# Reading a minibinder's interface with archaeal RNase P subunit p30

The starting design was a helical minibinder of 66 residues, set against the helices and loops of RNase P subunit p30 from the archaeon Acidianus. All structures here were generated by a model, and all effects on binding were predicted from them rather than measured.

Target sequence: MLIEPCILNFKIKHFLKKAGYDEAFIESKDSNSRISRITIVAKDKNTLFNNIKLYSGNKLIFCKPLTEEILRICVSYNKVNAITVDNVNFHLFKRRAMLNLIRLHDKTIEVILPYSSSYIIYKFIIWGYKWIRNILFSSCAKDFNEIWNPLSKVNYLILHGADYEMATYWVFKSPQVFLNNVSSNYY

Starting binder: MIPEESIKELFEAAKGEPEVEEALRKALEQPDKAKKVIQIQLVAFLVGGDLFEKLKEKGFFEYLLS

Predicted starting complex, target first:
């Protein structure tokens, strides 16, 4: 099953099949859709925990930490399903100790393709071979034309240093692996 | 390489599909080279046939990111 991990507008859901995907995680606070996500942008504990309390159990929980403290919490806290990174918070991941913590807790990282520089894409590819066991490379599309088709994602990752096998794994397999892990937390 | 012939081919393939035509027009106006390449390739993927592979074989990815 081919999954786009990040769609910001449910109105473009109808174009997923044309863009090459079977399913998507759709950002929504109010949706009753089967697979919905919430991105929590947090710089302090109150924001993080209050939003987790509201949405845990009903939605996929993505956290975009704005401070090192919040990143450390998100890495270890099992109610946070994935950690979102782009240009804004990439600087929090530079330390080897943080990469070791991510590896220890086996936390999924979501990299936002349109809002991440080539340098960031390159770094997460390299880190994905050793420290980060599962990476989602997301479109975060609001409009139809912003969806990254799967083959373009593969080619873009190869251009930034991924080999063919890893690029195809991240695009075609990693979203399903993530969903399976979230669905089977008690196994 | 100048992609003008490829762009003309995309417009002809998208003819009669307003959403795809708009997507192509927006892609051509995109100032970010990497985003432009991705948005043009979405159009090539949508119109089908061999246009996506033709763009890849012509080094379109590398050209727009250079």

Binder helix 3 ran through the site. Its K35 and I38 rested on target P114 and W148, its Q41 hydrogen-bonded to target S152, and its L42, F45 and L46 covered the surface around target A19, F144 and N149. From helix 2, E19 and A23 met target F15 and F144, while helices 4 and 5 lay along target L151, N155 and L159.

Each step mutated the baseline, the best binder so far, and was compared with it. Mutations were carried forward only when the variant ranked higher.

## Around target F144 and L151

Step 1, L46F, ranked lower than the starting design. The binder's leucine had lain against target K18 and F144. The variant could not be placed reliably, so a poor fit for the rigid phenyl ring was only a possible explanation.

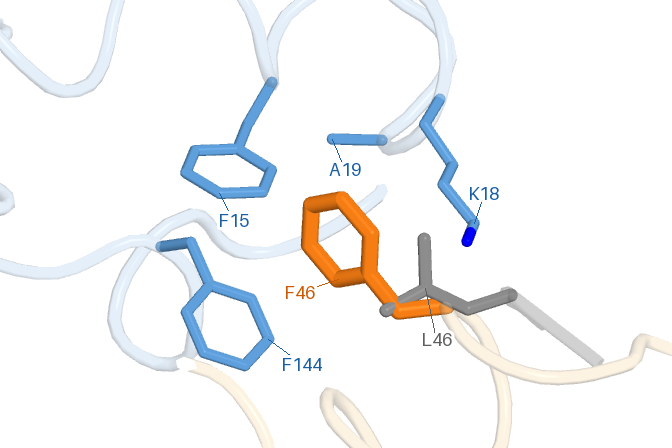
Binder L46F near target F15, K18, A19 and F144, with the old side chain gray, the new one orange and target residues blue. Each close-up shows one of several predicted models, with close polar atoms joined by dashes; the text follows the consensus of the predictions, so the two can differ.

Step 2 combined E19A with K26R and was predicted to destabilize the complex. Binder E19 had leaned on target F15, while K26 only grazed target N145. Alanine may have given up useful packing, but the pose was uncertain and neither mutation was tested alone.

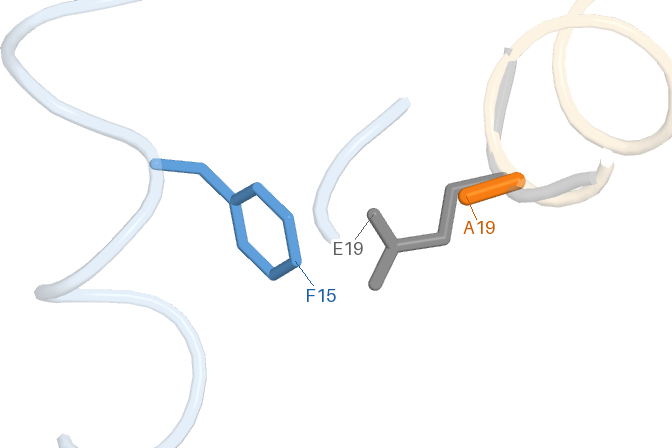
Binder E19A beside target F15, with the variant laid onto the baseline's pose.

With A23Y and L42Y, step 3 was less likely to bind, by the model. Binder A23 had touched target F144, and L42 had touched target A19 and N145. No dependable pose emerged, though two bulky rings could plausibly have crowded this patch.

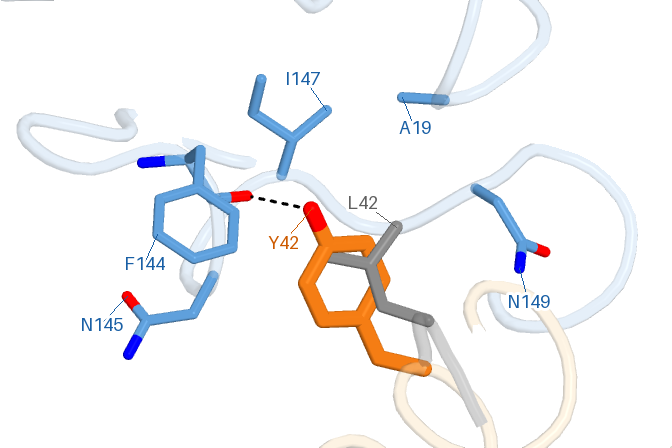
Binder L42Y among target A19, F144, N145, I147 and N149.

F52Y, in step 4, ranked lower. The binder's phenylalanine had made a nonpolar contact with target L151. Tyrosine adds a hydroxyl, which is costly to bury without a partner, but the model left its placement unresolved.

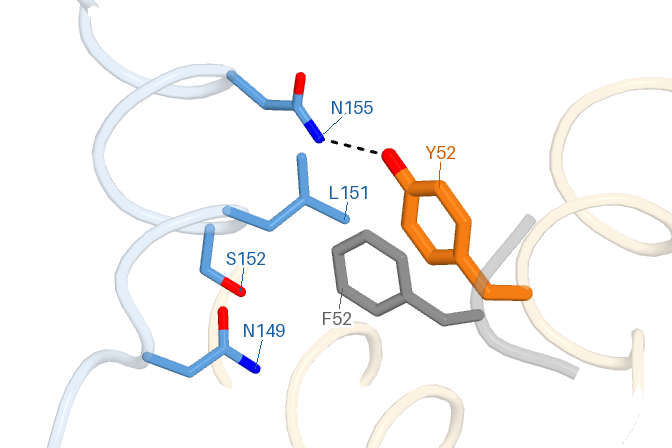
Binder F52Y near target N149, L151, S152 and N155.

## The middle of binder helix 3 and its neighbors

In step 5, Q39M and F45M together were predicted to destabilize the complex. Binder Q39 had scarcely reached target N145, whereas F45 had covered target A19, G20 and N149. A flat ring may suit those small residues better than flexible methionine, although the variant gave no trustworthy pose and either mutation could have been responsible.

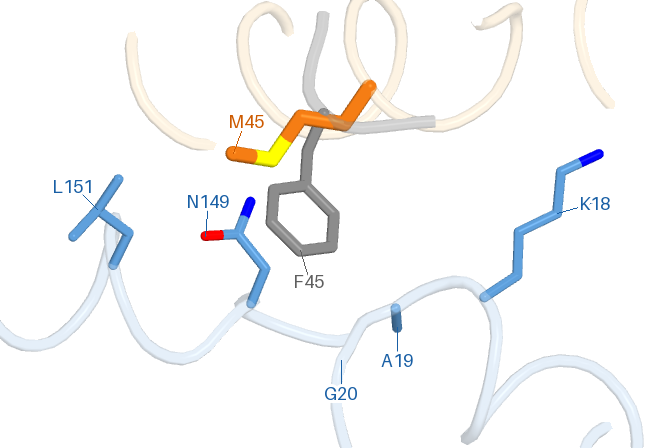
Binder F45M near target K18, A19, G20, N149 and L151.

Step 6 made Q39L alone, which ranked lower. The glutamine's marginal contact with target N145 did not explain the result, and the leucine's position was uncertain.

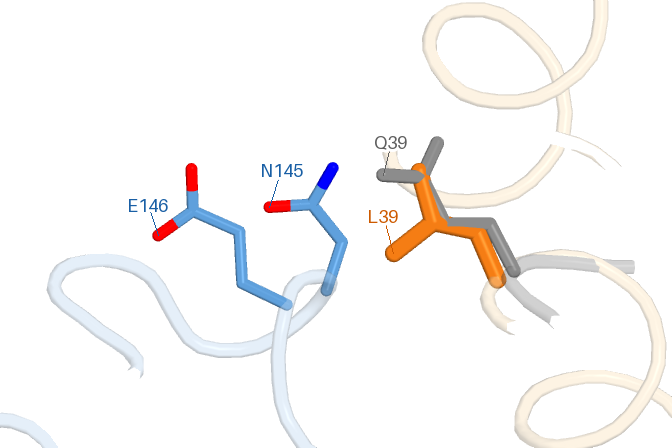
Binder Q39L beside target N145 and E146, overlaid on the baseline's pose.

Step 7, Q41S, was predicted to stabilize the complex and became the baseline. Serine kept the hydrogen bond to target S152 with a shorter side chain. Elsewhere, binder E17 gained a salt bridge to target K18, and binder E19 and F45 reached target F144 and L151, respectively. Binder K35 left target P114, and L42 left target A19. The shorter polar link may have let the helices settle differently.

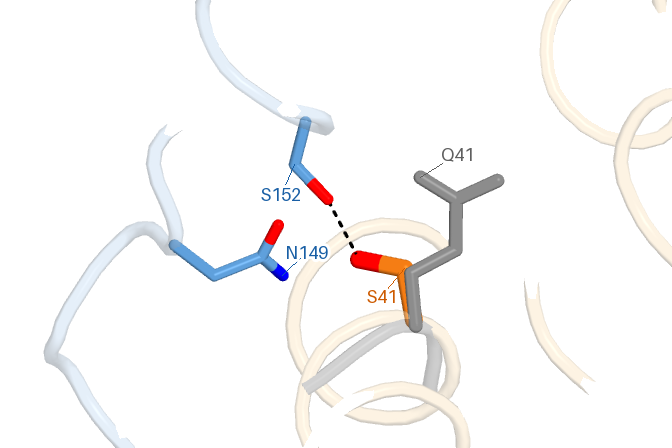
Binder Q41S with target N149 and S152.

L42H, in step 8, ranked far lower than this new baseline. The binder's leucine had rested on target N145. The variant had no reliable pose, but a rigid, polar ring may have been a poor substitute for a branched hydrocarbon so central to the interface.

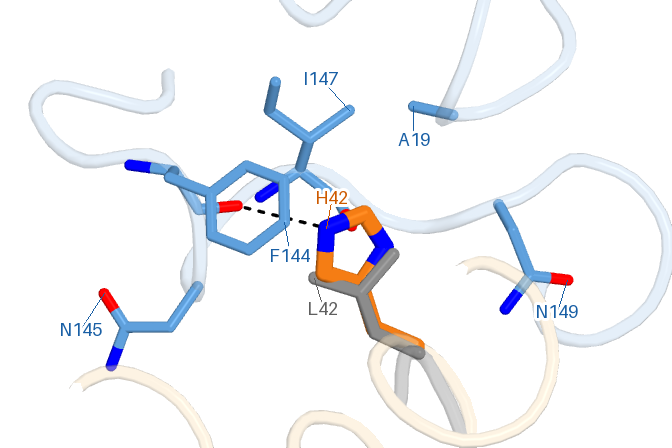
Binder L42H among target A19, F144, N145, I147 and N149.

By the model, K26L made binding far less likely in step 9. Binder K26 had only brushed target N145 and the variant's placement was unclear, so the contacts did not account for so large an effect.

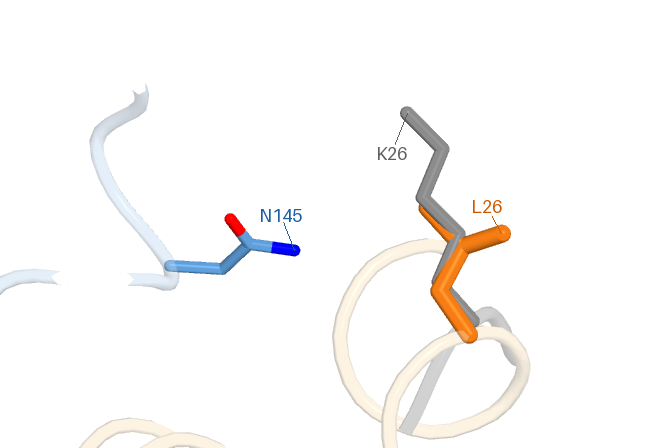
Binder K26L beside target N145.

Step 10, L46D, was predicted to destabilize the complex greatly. Binder L46 had lain against target K18. Aspartate can pair with lysine in principle, but no convincing pose supported that here. Putting a short, charged group in place of a nonpolar one probably sacrificed packing.

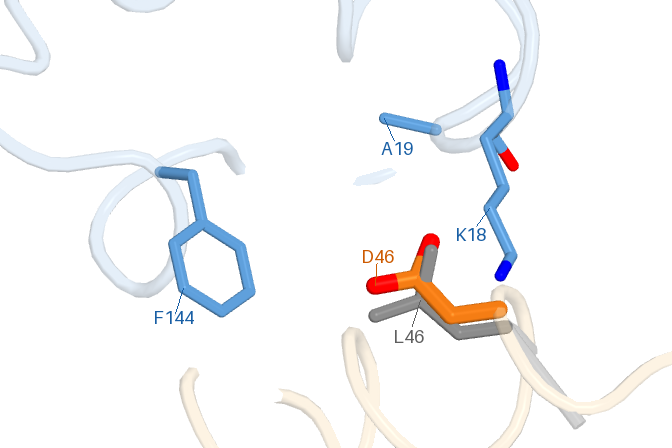
Binder L46D near target K18, A19 and F144, overlaid on the baseline's pose.

## From target W148 to Y156

I38A ranked higher in step 11 and joined Q41S in the baseline. Alanine still touched target W148, as isoleucine had. Binder A34 now reached target W148 and Y156, and binder K35 returned to target P114. In exchange, binder E17 lost its salt bridge to target K18, and target S152 lost both its hydrogen bond with binder S41 and its contact with binder F61. A smaller side chain facing the bulky tryptophan apparently let this end of helix 3 draw closer.

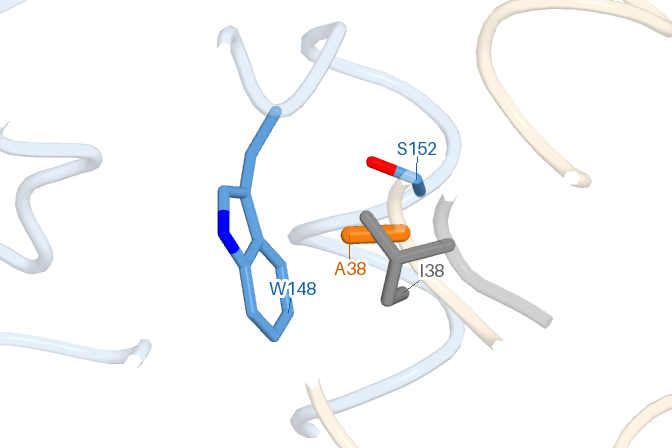
Binder I38A with target W148 and S152.

Step 12 applied F52Y to the updated baseline and ranked far lower. Binder F52 had been sitting against target L151 and S152. As in step 4, no settled pose showed where the hydroxyl went.

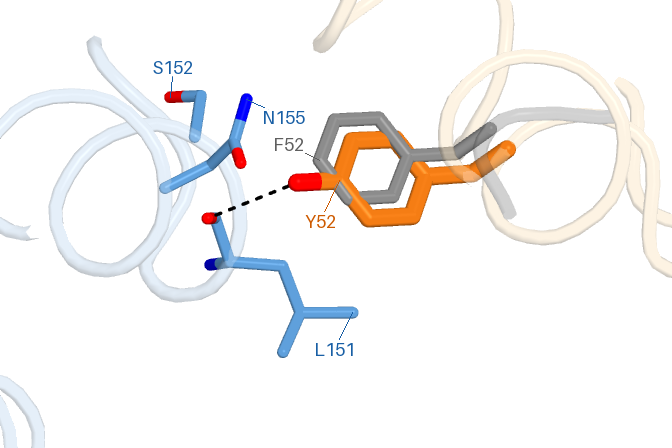
Binder F52Y near target L151, S152 and N155.

With A34P, step 13 was far less likely to bind, by the model. The binder's alanine had touched target W148 and Y156, and proline kept only Y156. Besides that lost contact, proline's constrained backbone may have disturbed helix 3.

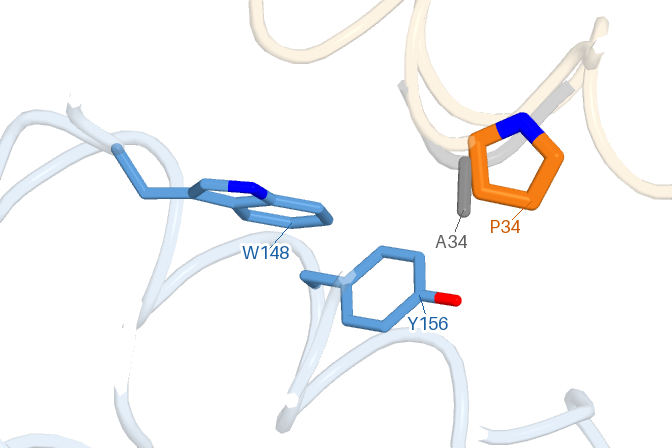
Binder A34P beside target W148 and Y156.

## The target's F15–F144 patch and N155 flank

Step 14, A23L, was predicted to destabilize the complex. Leucine retained alanine's contact with target F144 and added target N145, but binder F45 came away from target L151. The extra bulk may have shifted the binder, trading a local gain for a poorer overall fit.

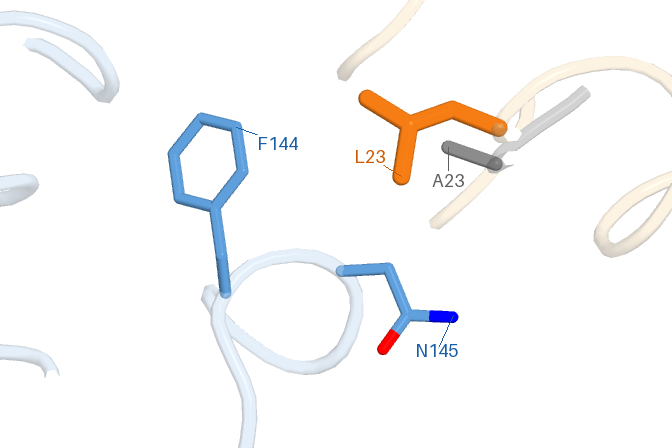
Binder A23L beside target F144 and N145.

Step 15 paired L46Y with F52Y and ranked higher, so both entered the baseline. Where binder L46 had touched target K18, Y46 spread across target F15, K18, A19 and F144. Binder Y52 kept the contact with target L151, gave up S152 and hydrogen-bonded to N155. On binder helix 2, V20 met target F144, while A23 and K26 settled on target N145. Binder A34, S41 and L42 lost their packing against target W148, S152 and A19, respectively.

F52Y alone had ranked lower both times, so its effect may have depended on context. Perhaps Y46, lying against the target's aromatic rings, favored a pose that gave the Y52 hydroxyl a partner. L46Y was never tested alone, so the credit belonged to the pair.

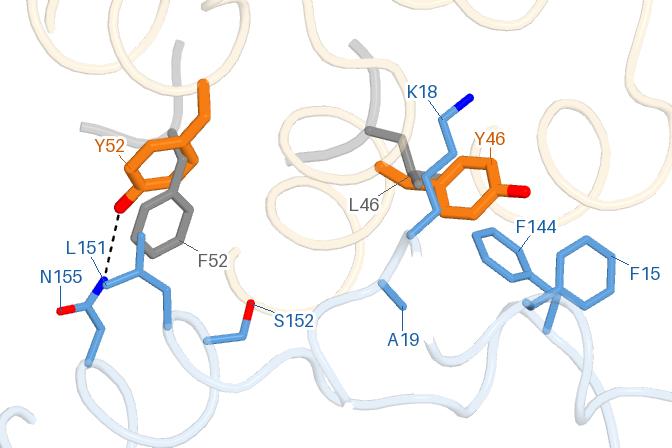
Binder L46Y and F52Y with target F15, K18, A19, F144, L151, S152 and N155.

In step 16, E19W and L42Y were predicted to destabilize the complex greatly. Binder E19 had rested on target F15, and L42 had nestled among target F144, N145, I147 and N149. That enclosure may have been too tight for tyrosine, but with an uncertain pose the tryptophan could not be ruled out as the cause.

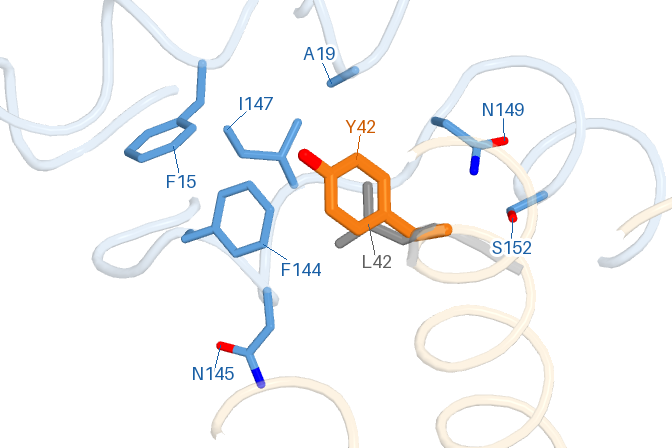
Binder L42Y with nearby target residues, including F144, N145, I147 and N149.

Step 17 made A23L on the current baseline and ranked far lower. Binder A23 already touched target F144 and N145, and the variant could not be placed with confidence. With helix 2 now more closely engaged, there was probably less room for leucine than in step 14.

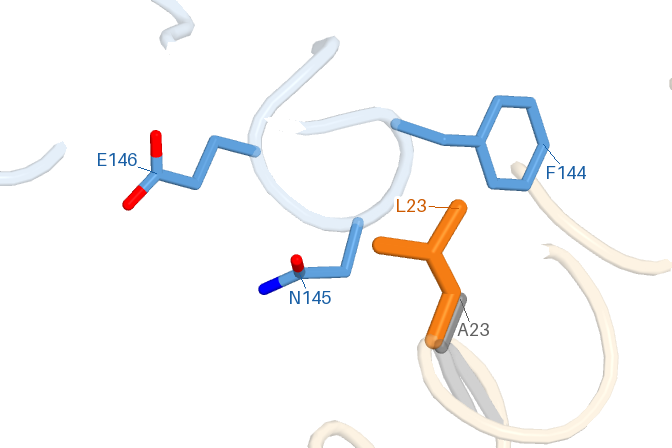
Binder A23L near target F144, N145 and E146, overlaid on the baseline's pose.

## The interface as a whole

The best design was that of step 15, carrying I38A, Q41S, L46Y and F52Y. It ranked far higher than the start, and its interface was predicted with confidence.

Final binder: MIPEESIKELFEAAKGEPEVEEALRKALEQPDKAKKVAQISLVAFYVGGDLYEKLKEKGFFEYLLS

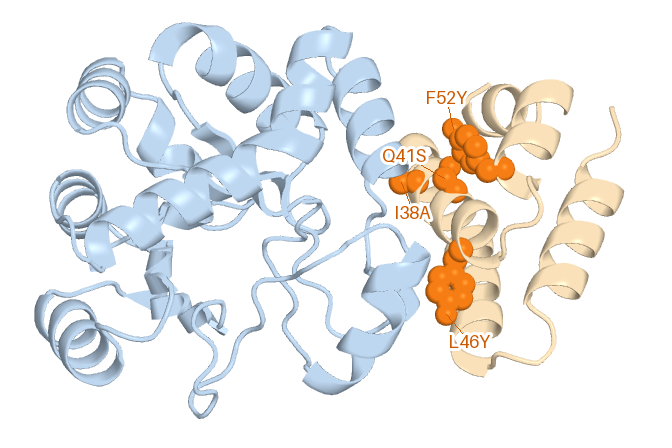
The final complex, with the target pale blue, the binder pale orange and side chains that differ from the start as orange spheres.

The predictions favored a binder anchored by helix 3, with leucine at 42 against target F144, N145, I147 and N149, and phenylalanine retained at 45 over target A19 and N149. They favored tyrosines at binder 46 and 52 as a pair, one covering the target's F15–F144 patch and the other resting on target L151 while hydrogen-bonding to N155.

Elsewhere they favored small binder side chains: alanine at 23 against target F144, alanine at 34 against target Y156, alanine at 38 against target W148, and serine at 41. In that arrangement, the backbone of binder A38 hydrogen-bonded to target S152, and binder K35 to the backbone of target P114.

The predictions disfavored added bulk at binder 23, proline at 34, a polar ring at 42, aspartate at 46, and either L46F or F52Y made alone. They also disfavored leucine in place of binder K26 or Q39, however lightly those polar residues had touched the target.